The target was a DUF6883 domain-containing protein from Sphingomonas.

Target sequence: MIGLPGIRVVEIAKVEAYLLNRDHPTGRAKATFFGRFGYDSSDPIAFAVALDRHGATRPIVRTSSNAYGIKHEVRCSLETPDGRNPCIVTIWLQPDGEAGCRLVTAYPADHR

Starting minibinder sequence: MKSEKELKKEASFVLKEISELFPYGLSESVKKAIKLIFEDPEIKISRKEFIKILSEFIDMVENGREEIGLSEEEYEESLKFLKKVLEELKKQ

Predicted structure:
């Protein structure tokens, strides 16, 4: 499957305050993981661009519906500054009646 | 220790994440409140209303029967965090 077409949105506030925020109680584990590969809060735009590229170029492995629209799971290799390119999942929500998707979350793919 | 504003802000990212992953089961009041939280970064819901919303949200998610698309560890950590926020807000 080809990645998500059209407009993808990665909210900078989510990146800065949650996904790369080592001080967020539940975001800390994510920030620690992504930090190992070279993404940190000093350049949140670089991470947002990488997540957008992940959604645009990696396979959609699952699509399902929820109360807000269509949810897409995109998997695997995330481009990282250190070149290790870990396997992650990004989850995107396409609201009903809209062509674009919004990033919901991102996490390592090696968890069950 | 953390201010009400800080607790609401930290909780809002987790509430948004889980609500967009969670299938049906949210009450209309909870859905409206989550929309307000996400549309206004200042989060202008009273502490009492936020406590009610958070309590209803936790109950619905804990009793939900459908997979939410997070790892078990992330799901459990998220619920533990939201319960801690609830307890801290009740103390203030």

All structures and binding outcomes described here were computed, and none was measured experimentally.

The first variant combined the binder changes K16V, K31R and F81Y, and it ranked lower than the starting design. It could not be placed reliably on the target, so its contacts were unknown. Valine could not keep the salt bridge from K16, in helix 1, to target E11, while tyrosine added a hydroxyl where F81, in helix 4, had rested against target P25 and T26. Either might have contributed, and the starting design was retained.

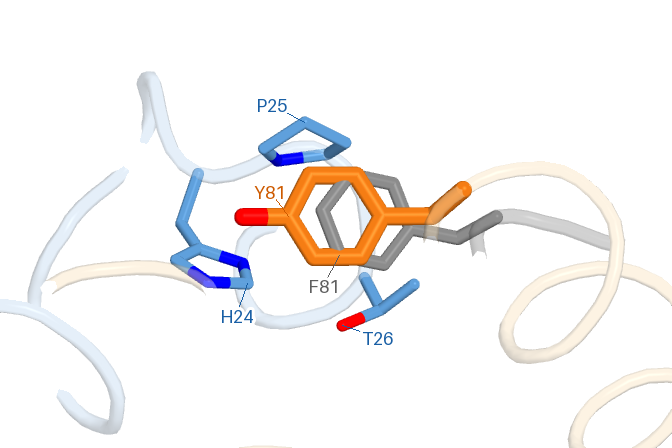
F81Y is shown near target H24, P25 and T26, with the old side chain gray, the new one orange and target residues blue. In every panel, a dashed line is a polar contact in that particular model; the text counts only contacts that most of the models share.

The single change S71P ranked far higher than the starting design. Serine in this binder loop had lain against target H111, whereas proline lay against target Y107. Proline restricts the backbone and offers a nonpolar ring that suits aromatic neighbors, so it probably steadied the loop against the tyrosine. This variant became the best design so far.

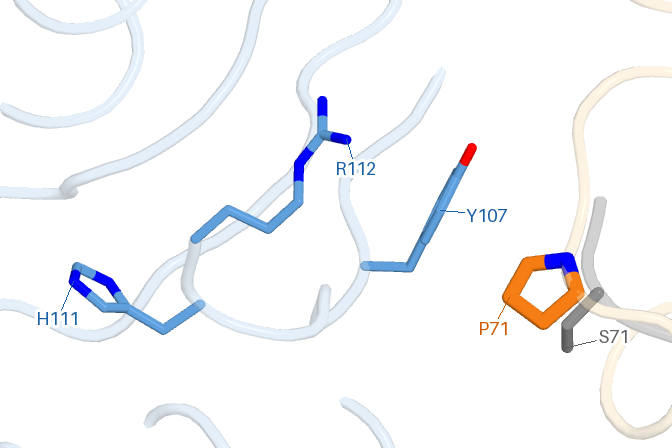
S71P is shown with target Y107, H111 and R112.

Together, F13I, K16F and P71S were predicted to be very harmful and were discarded. No dependable complex emerged, but returning to serine undid the preceding gain. In helix 1, the variant also gave up the charge that paired with target E11 and the aromatic ring that covered target A13, K14, A17 and Y18, possibly adding to the loss.

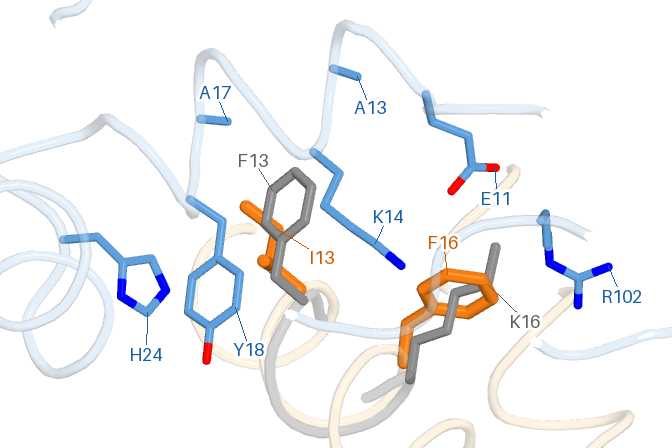
F13I and K16F are overlaid on the earlier design's pose, near target E11, A13, K14, A17 and Y18.

A variant carrying E10M, K16Y and G25M was expected to be a much weaker binder and was set aside. Its binding mode was uncertain. Binder E10 had leaned on target H24 and P25, and tyrosine could not replace the salt bridge of K16. Loop residue G25 had only grazed target A67, but glycine may have allowed a backbone shape unfavorable for methionine.

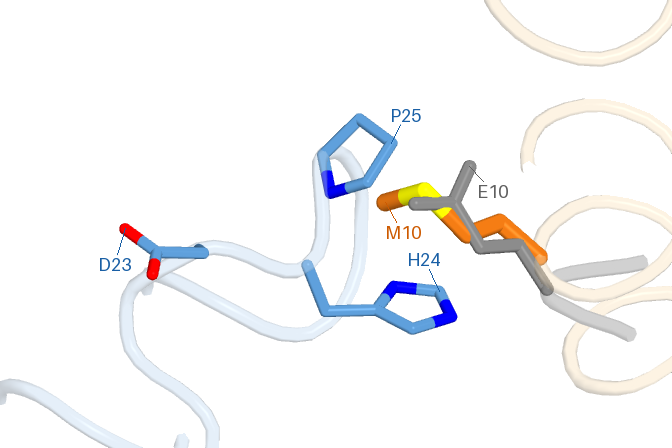
E10M appears beside target D23, H24 and P25.

The combination of L21V, F22N and G69M ranked far below the best design so far and was not kept. Binder L21, in helix 1, had nestled against I91 and V104 on the target's strands, and loop residue G69 had made a backbone hydrogen bond with target Y107. Valine may have been too short, or methionine too bulky, although no reliable structure was available to check. F22 had made little contact.

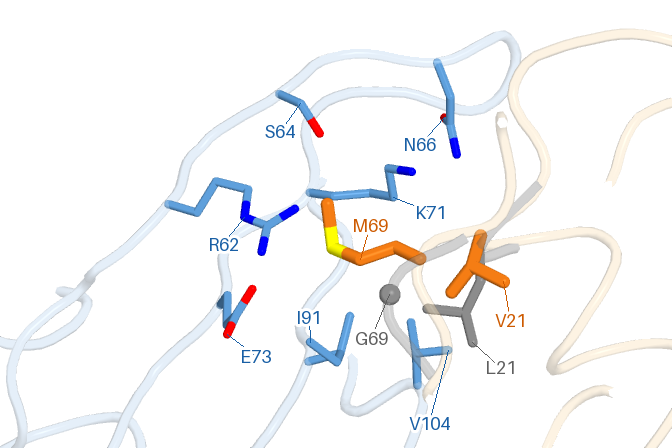
L21V and G69M are shown with target residues including N66, K71, I91 and V104.

A large reduction in affinity was expected from E20A, K31Y and S78L, which were dropped. In helix 1, E20 had formed a salt bridge with target R102 and lain across target L93 and V104. Alanine lacks both the charge and the reach for this. That was a plausible cause, but the variant's placement was unresolved, and the other changes, near target Y68 and T26, could also have mattered.

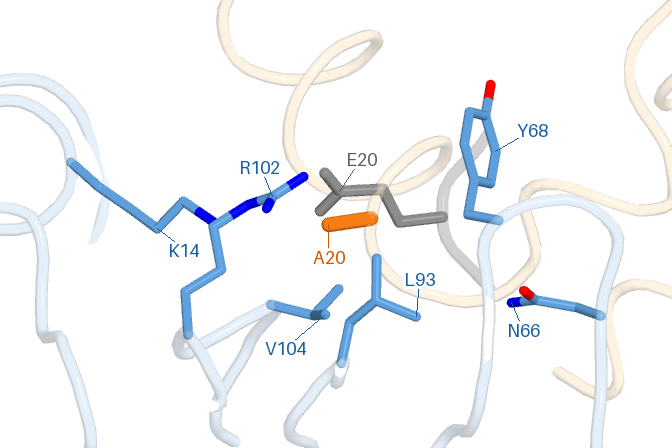
E20A is overlaid on the earlier design's pose, near target N66, L93, R102 and V104.

The changes V14M, F38M and F81S were predicted to be strongly harmful and were rejected. The complex could not be modelled with confidence. Binder V14 had only brushed the target, and F38, in helix 2, had no persistent contact. The most evident loss was the F81 ring against target P25 and T26, although altered packing within the binder was also possible.

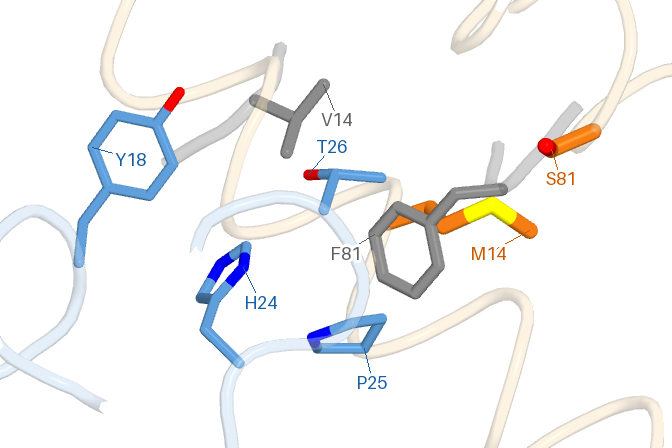
F81S and V14M appear with target Y18, H24, P25 and T26.

With S19A, F38L and E74D, the design ranked far lower, so the S71P variant remained the best design so far. Binder E74, in helix 4, had formed a salt bridge with target K30. Aspartate keeps the charge but is one methylene shorter and may have fallen out of reach. Without a trustworthy complex or separate tests, the cause stayed open.

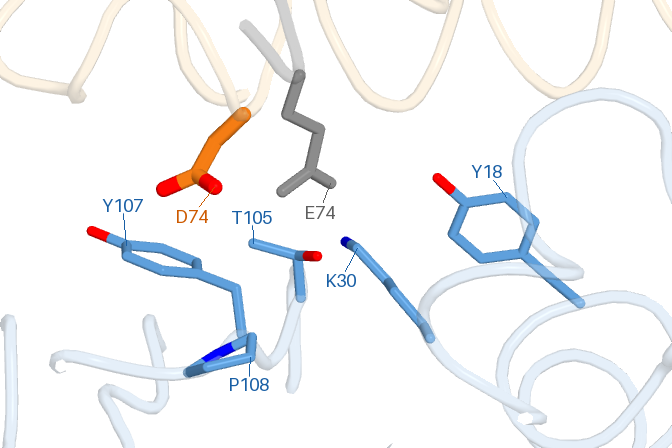
E74D is shown near target Y18, K30, T105 and Y107.

The next variant introduced I34L, F50Y and S78N, and it was expected to be a stronger binder. In helix 4, S78 had scarcely reached target T26, whereas the longer asparagine rested against it and formed a hydrogen bond. Binder L34 lightly touched target Y68, binder L26 settled against the same ring, and Y50 made no lasting target contact. The new hydrogen bond probably helped, though its effect was not isolated. All three changes were carried forward.

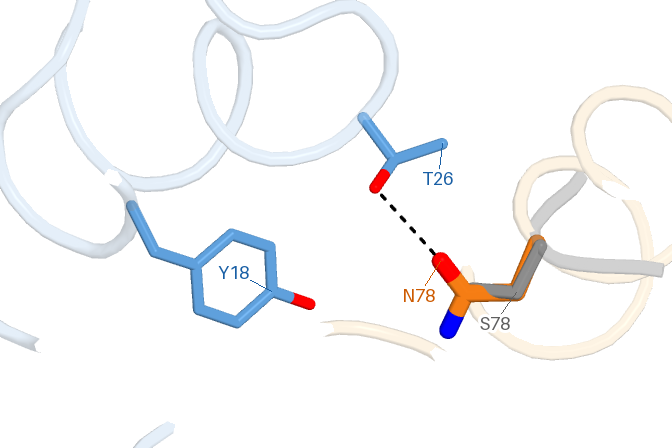
S78N appears beside target Y18 and T26.

On its own, F22L was predicted to be harmless, leaving the ranking about the same. Phenylalanine and leucine in this binder loop both only skimmed target N66 and A67, suggesting that the aromatic ring contributed little. The change was not adopted.

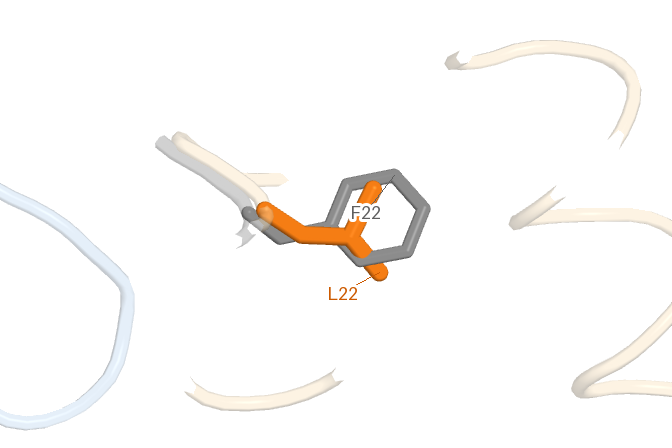
F22L is shown with no target residue close enough to be drawn.

Combining F13K, E20K and L26V was expected to reduce affinity greatly, and the variant was discarded. Its contacts could not be established. F13K put a charge in place of a ring that had lain against target K14 and its neighbors, while E20K turned the partner of target R102 positive. Repulsion was therefore plausible at both sites, and shortening L26 may have weakened its contact with target Y68.

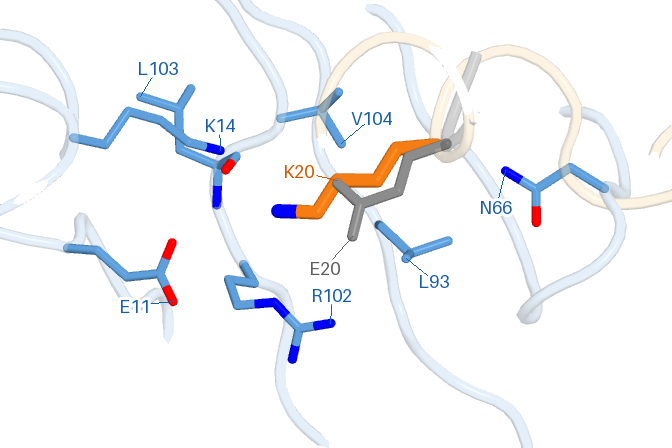
E20K is overlaid on the earlier design's pose, near target K14, L93, R102 and V104.

The set F22N, K35N and R47K ranked higher and became the best design so far. Binder N22 and K47 had no persistent target contacts, N35 in helix 2 just reached target Y68, and L26 lost its contact with that ring. These contacts did not explain the gain. The result did suggest that F22N had not been the main problem when combined earlier with L21V and G69M.

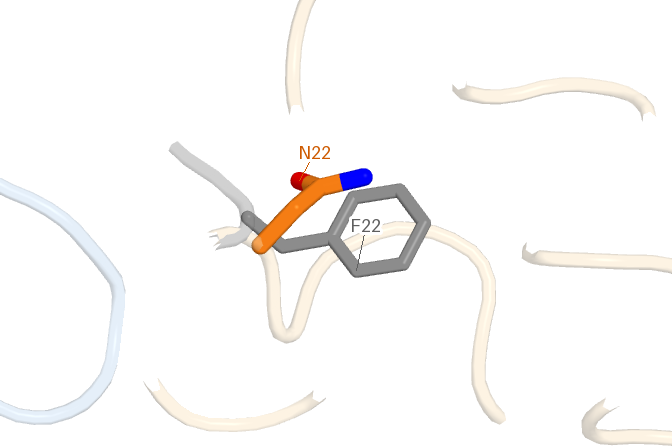
F22N is shown without target residues, none being near enough to draw.

The changes P23I, G64N and N78Q were predicted to be helpful and were kept. Binder Q78 retained the hydrogen bond to target T26 and added one to target Y18, probably because glutamine carries its amide farther. Loop residue I23 lay against target A67 and Y68, as proline had, but no longer against N66. Binder N35 gained a hydrogen bond to target Y68, while N64 made no steady contact. The benefit could not be assigned to any one change.

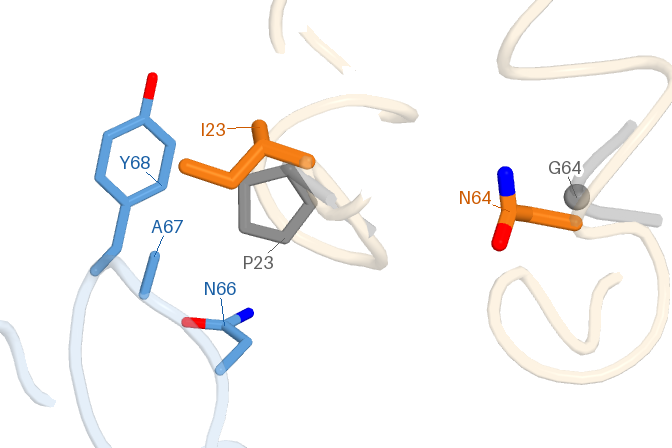
P23I and G64N appear with target N66, A67 and Y68.

A variant with E10D, L70Y and E74N ranked far lower and was not retained. Binder D10 preserved the contacts with target H24 and P25, but N74 lost the salt bridge to target K30, which instead paired with binder E17 and hydrogen-bonded to Y70. Binder I23 and N35 lost their hold on the target loop containing Y68. These losses apparently outweighed the gains, which also included contacts from binder K2 to target D23 and from binder S19 to target Y68.

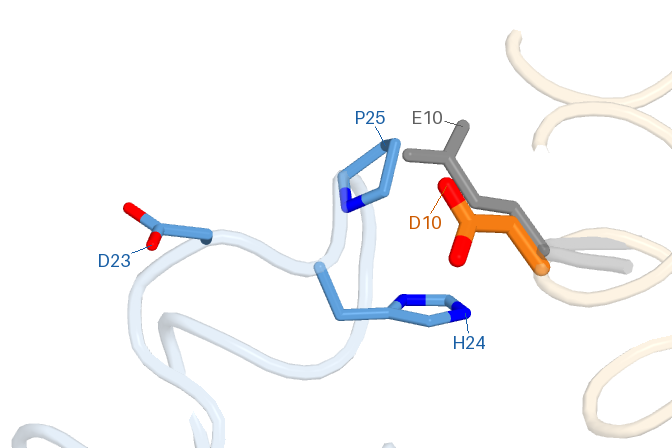
E10D is shown beside target D23, H24 and P25.

Introducing E17D, E20K and E77R was expected to give a much weaker binder, and none was kept. In helix 1, E17 had hydrogen-bonded to target Y18 and T105; the shorter D17 instead paired with target K14 and touched V104. Binder K20 still lay across target L93 and V104, but it lost the salt bridge to R102 and brought positive charge near K14. Binder K16 also lost its pairing with target E11, while R77 stayed against target T26. Nonpolar contact seemed unable to compensate for the disrupted polar network.

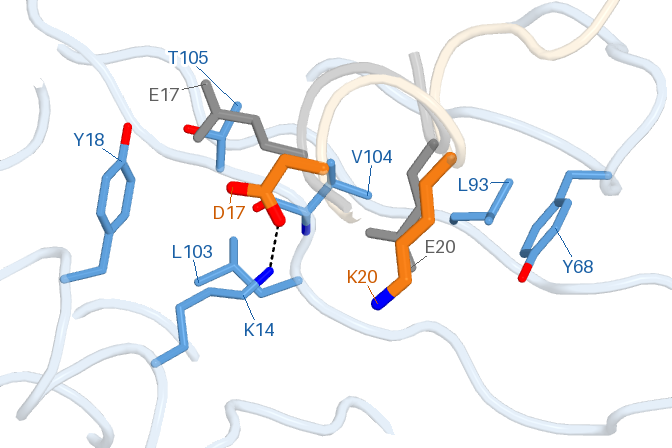
E20K and E17D appear with target residues including K14, Y18, L93, V104 and T105.

The changes E10D, F13V and K16I were predicted to be very harmful and were rejected. Binder D10 again preserved its contacts. V13, however, reached only target Y18, leaving A13, K14 and A17, and I16 offered nothing in place of the salt bridge to target E11. Binder I23 and N35 also lost their contacts around target Y68. A poorer fit along helix 1 was a likely contributor.

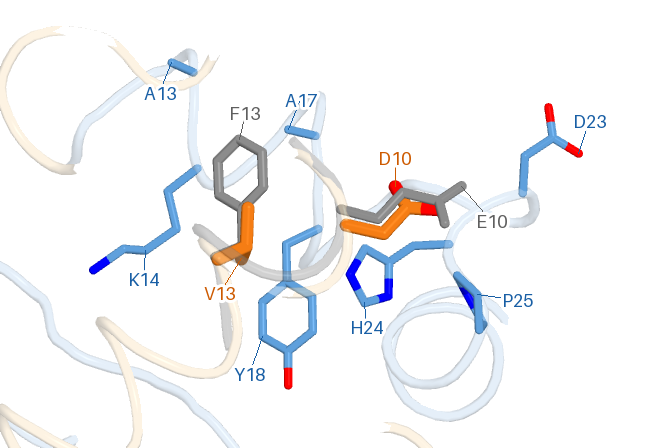
F13V and E10D are shown near target A13, K14, A17, Y18, H24 and P25.

The variant containing K16Y, L21D and F81T ranked far lower and was discarded. It had no well-defined position on the target. Aspartate would have placed a charge against the nonpolar target residues I91 and V104, where shedding water would be costly. Losing the K16 charge and the F81 ring may have compounded this.

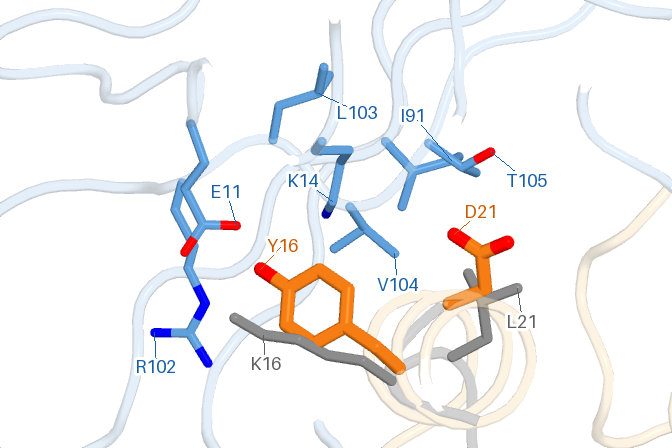
L21D and K16Y are overlaid on the earlier design's pose, near target E11, I91, R102 and V104.

The best design overall carried F22N, P23I, I34L, K35N, R47K, F50Y, G64N, S71P and S78Q. It ranked far higher than the starting design, and its interface was predicted with confidence.

Final sequence: MKSEKELKKEASFVLKEISELNIYGLSESVKKALNLIFEDPEIKISKKEYIKILSEFIDMVENNREEIGLPEEEYEEQLKFLKKVLEELKKQ

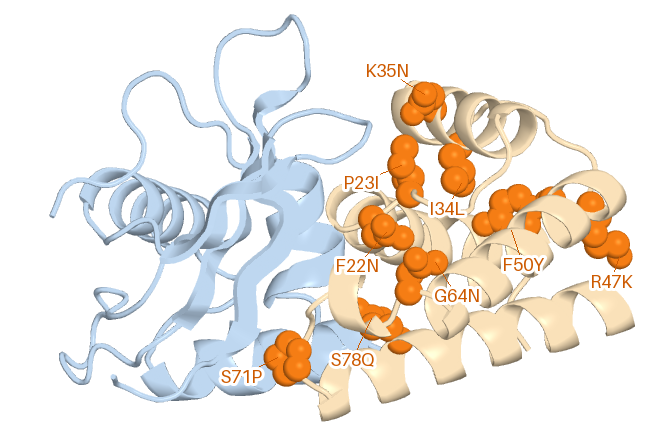
The final complex is shown with the target pale blue, the binder pale orange and side chains that differ from the start as orange spheres.

The predictions favored a binder that kept the face of helix 1 intact. This meant an aromatic ring at position 13 against target A13, K14, A17 and Y18, and leucine at 21 against target I91 and V104. Around them, glutamate at 17 reached target Y18 and T105, glutamate at 20 paired with target R102, lysine at 16 paired with target E11, and E10 rested on target H24 and P25.

Elsewhere, the clearest preference was for proline at binder position 71, against target Y107. The favored helix 4 offered glutamate at 74 to target K30, a long amide at 78 to target Y18 and T26, and phenylalanine at 81 to target P25 and T26. Target Y68 was met by a nonpolar side chain at binder position 23 and a hydrogen-bonding one at 35.

The predictions disfavored variants with positive charge at binder position 20, negative charge at 21, loss of the charge at 16, shortened side chains at 17 or 74, or loss of the rings at 13 or 81. Each of these changes was tested only alongside others, so they were less certain guides than the gain from proline at 71.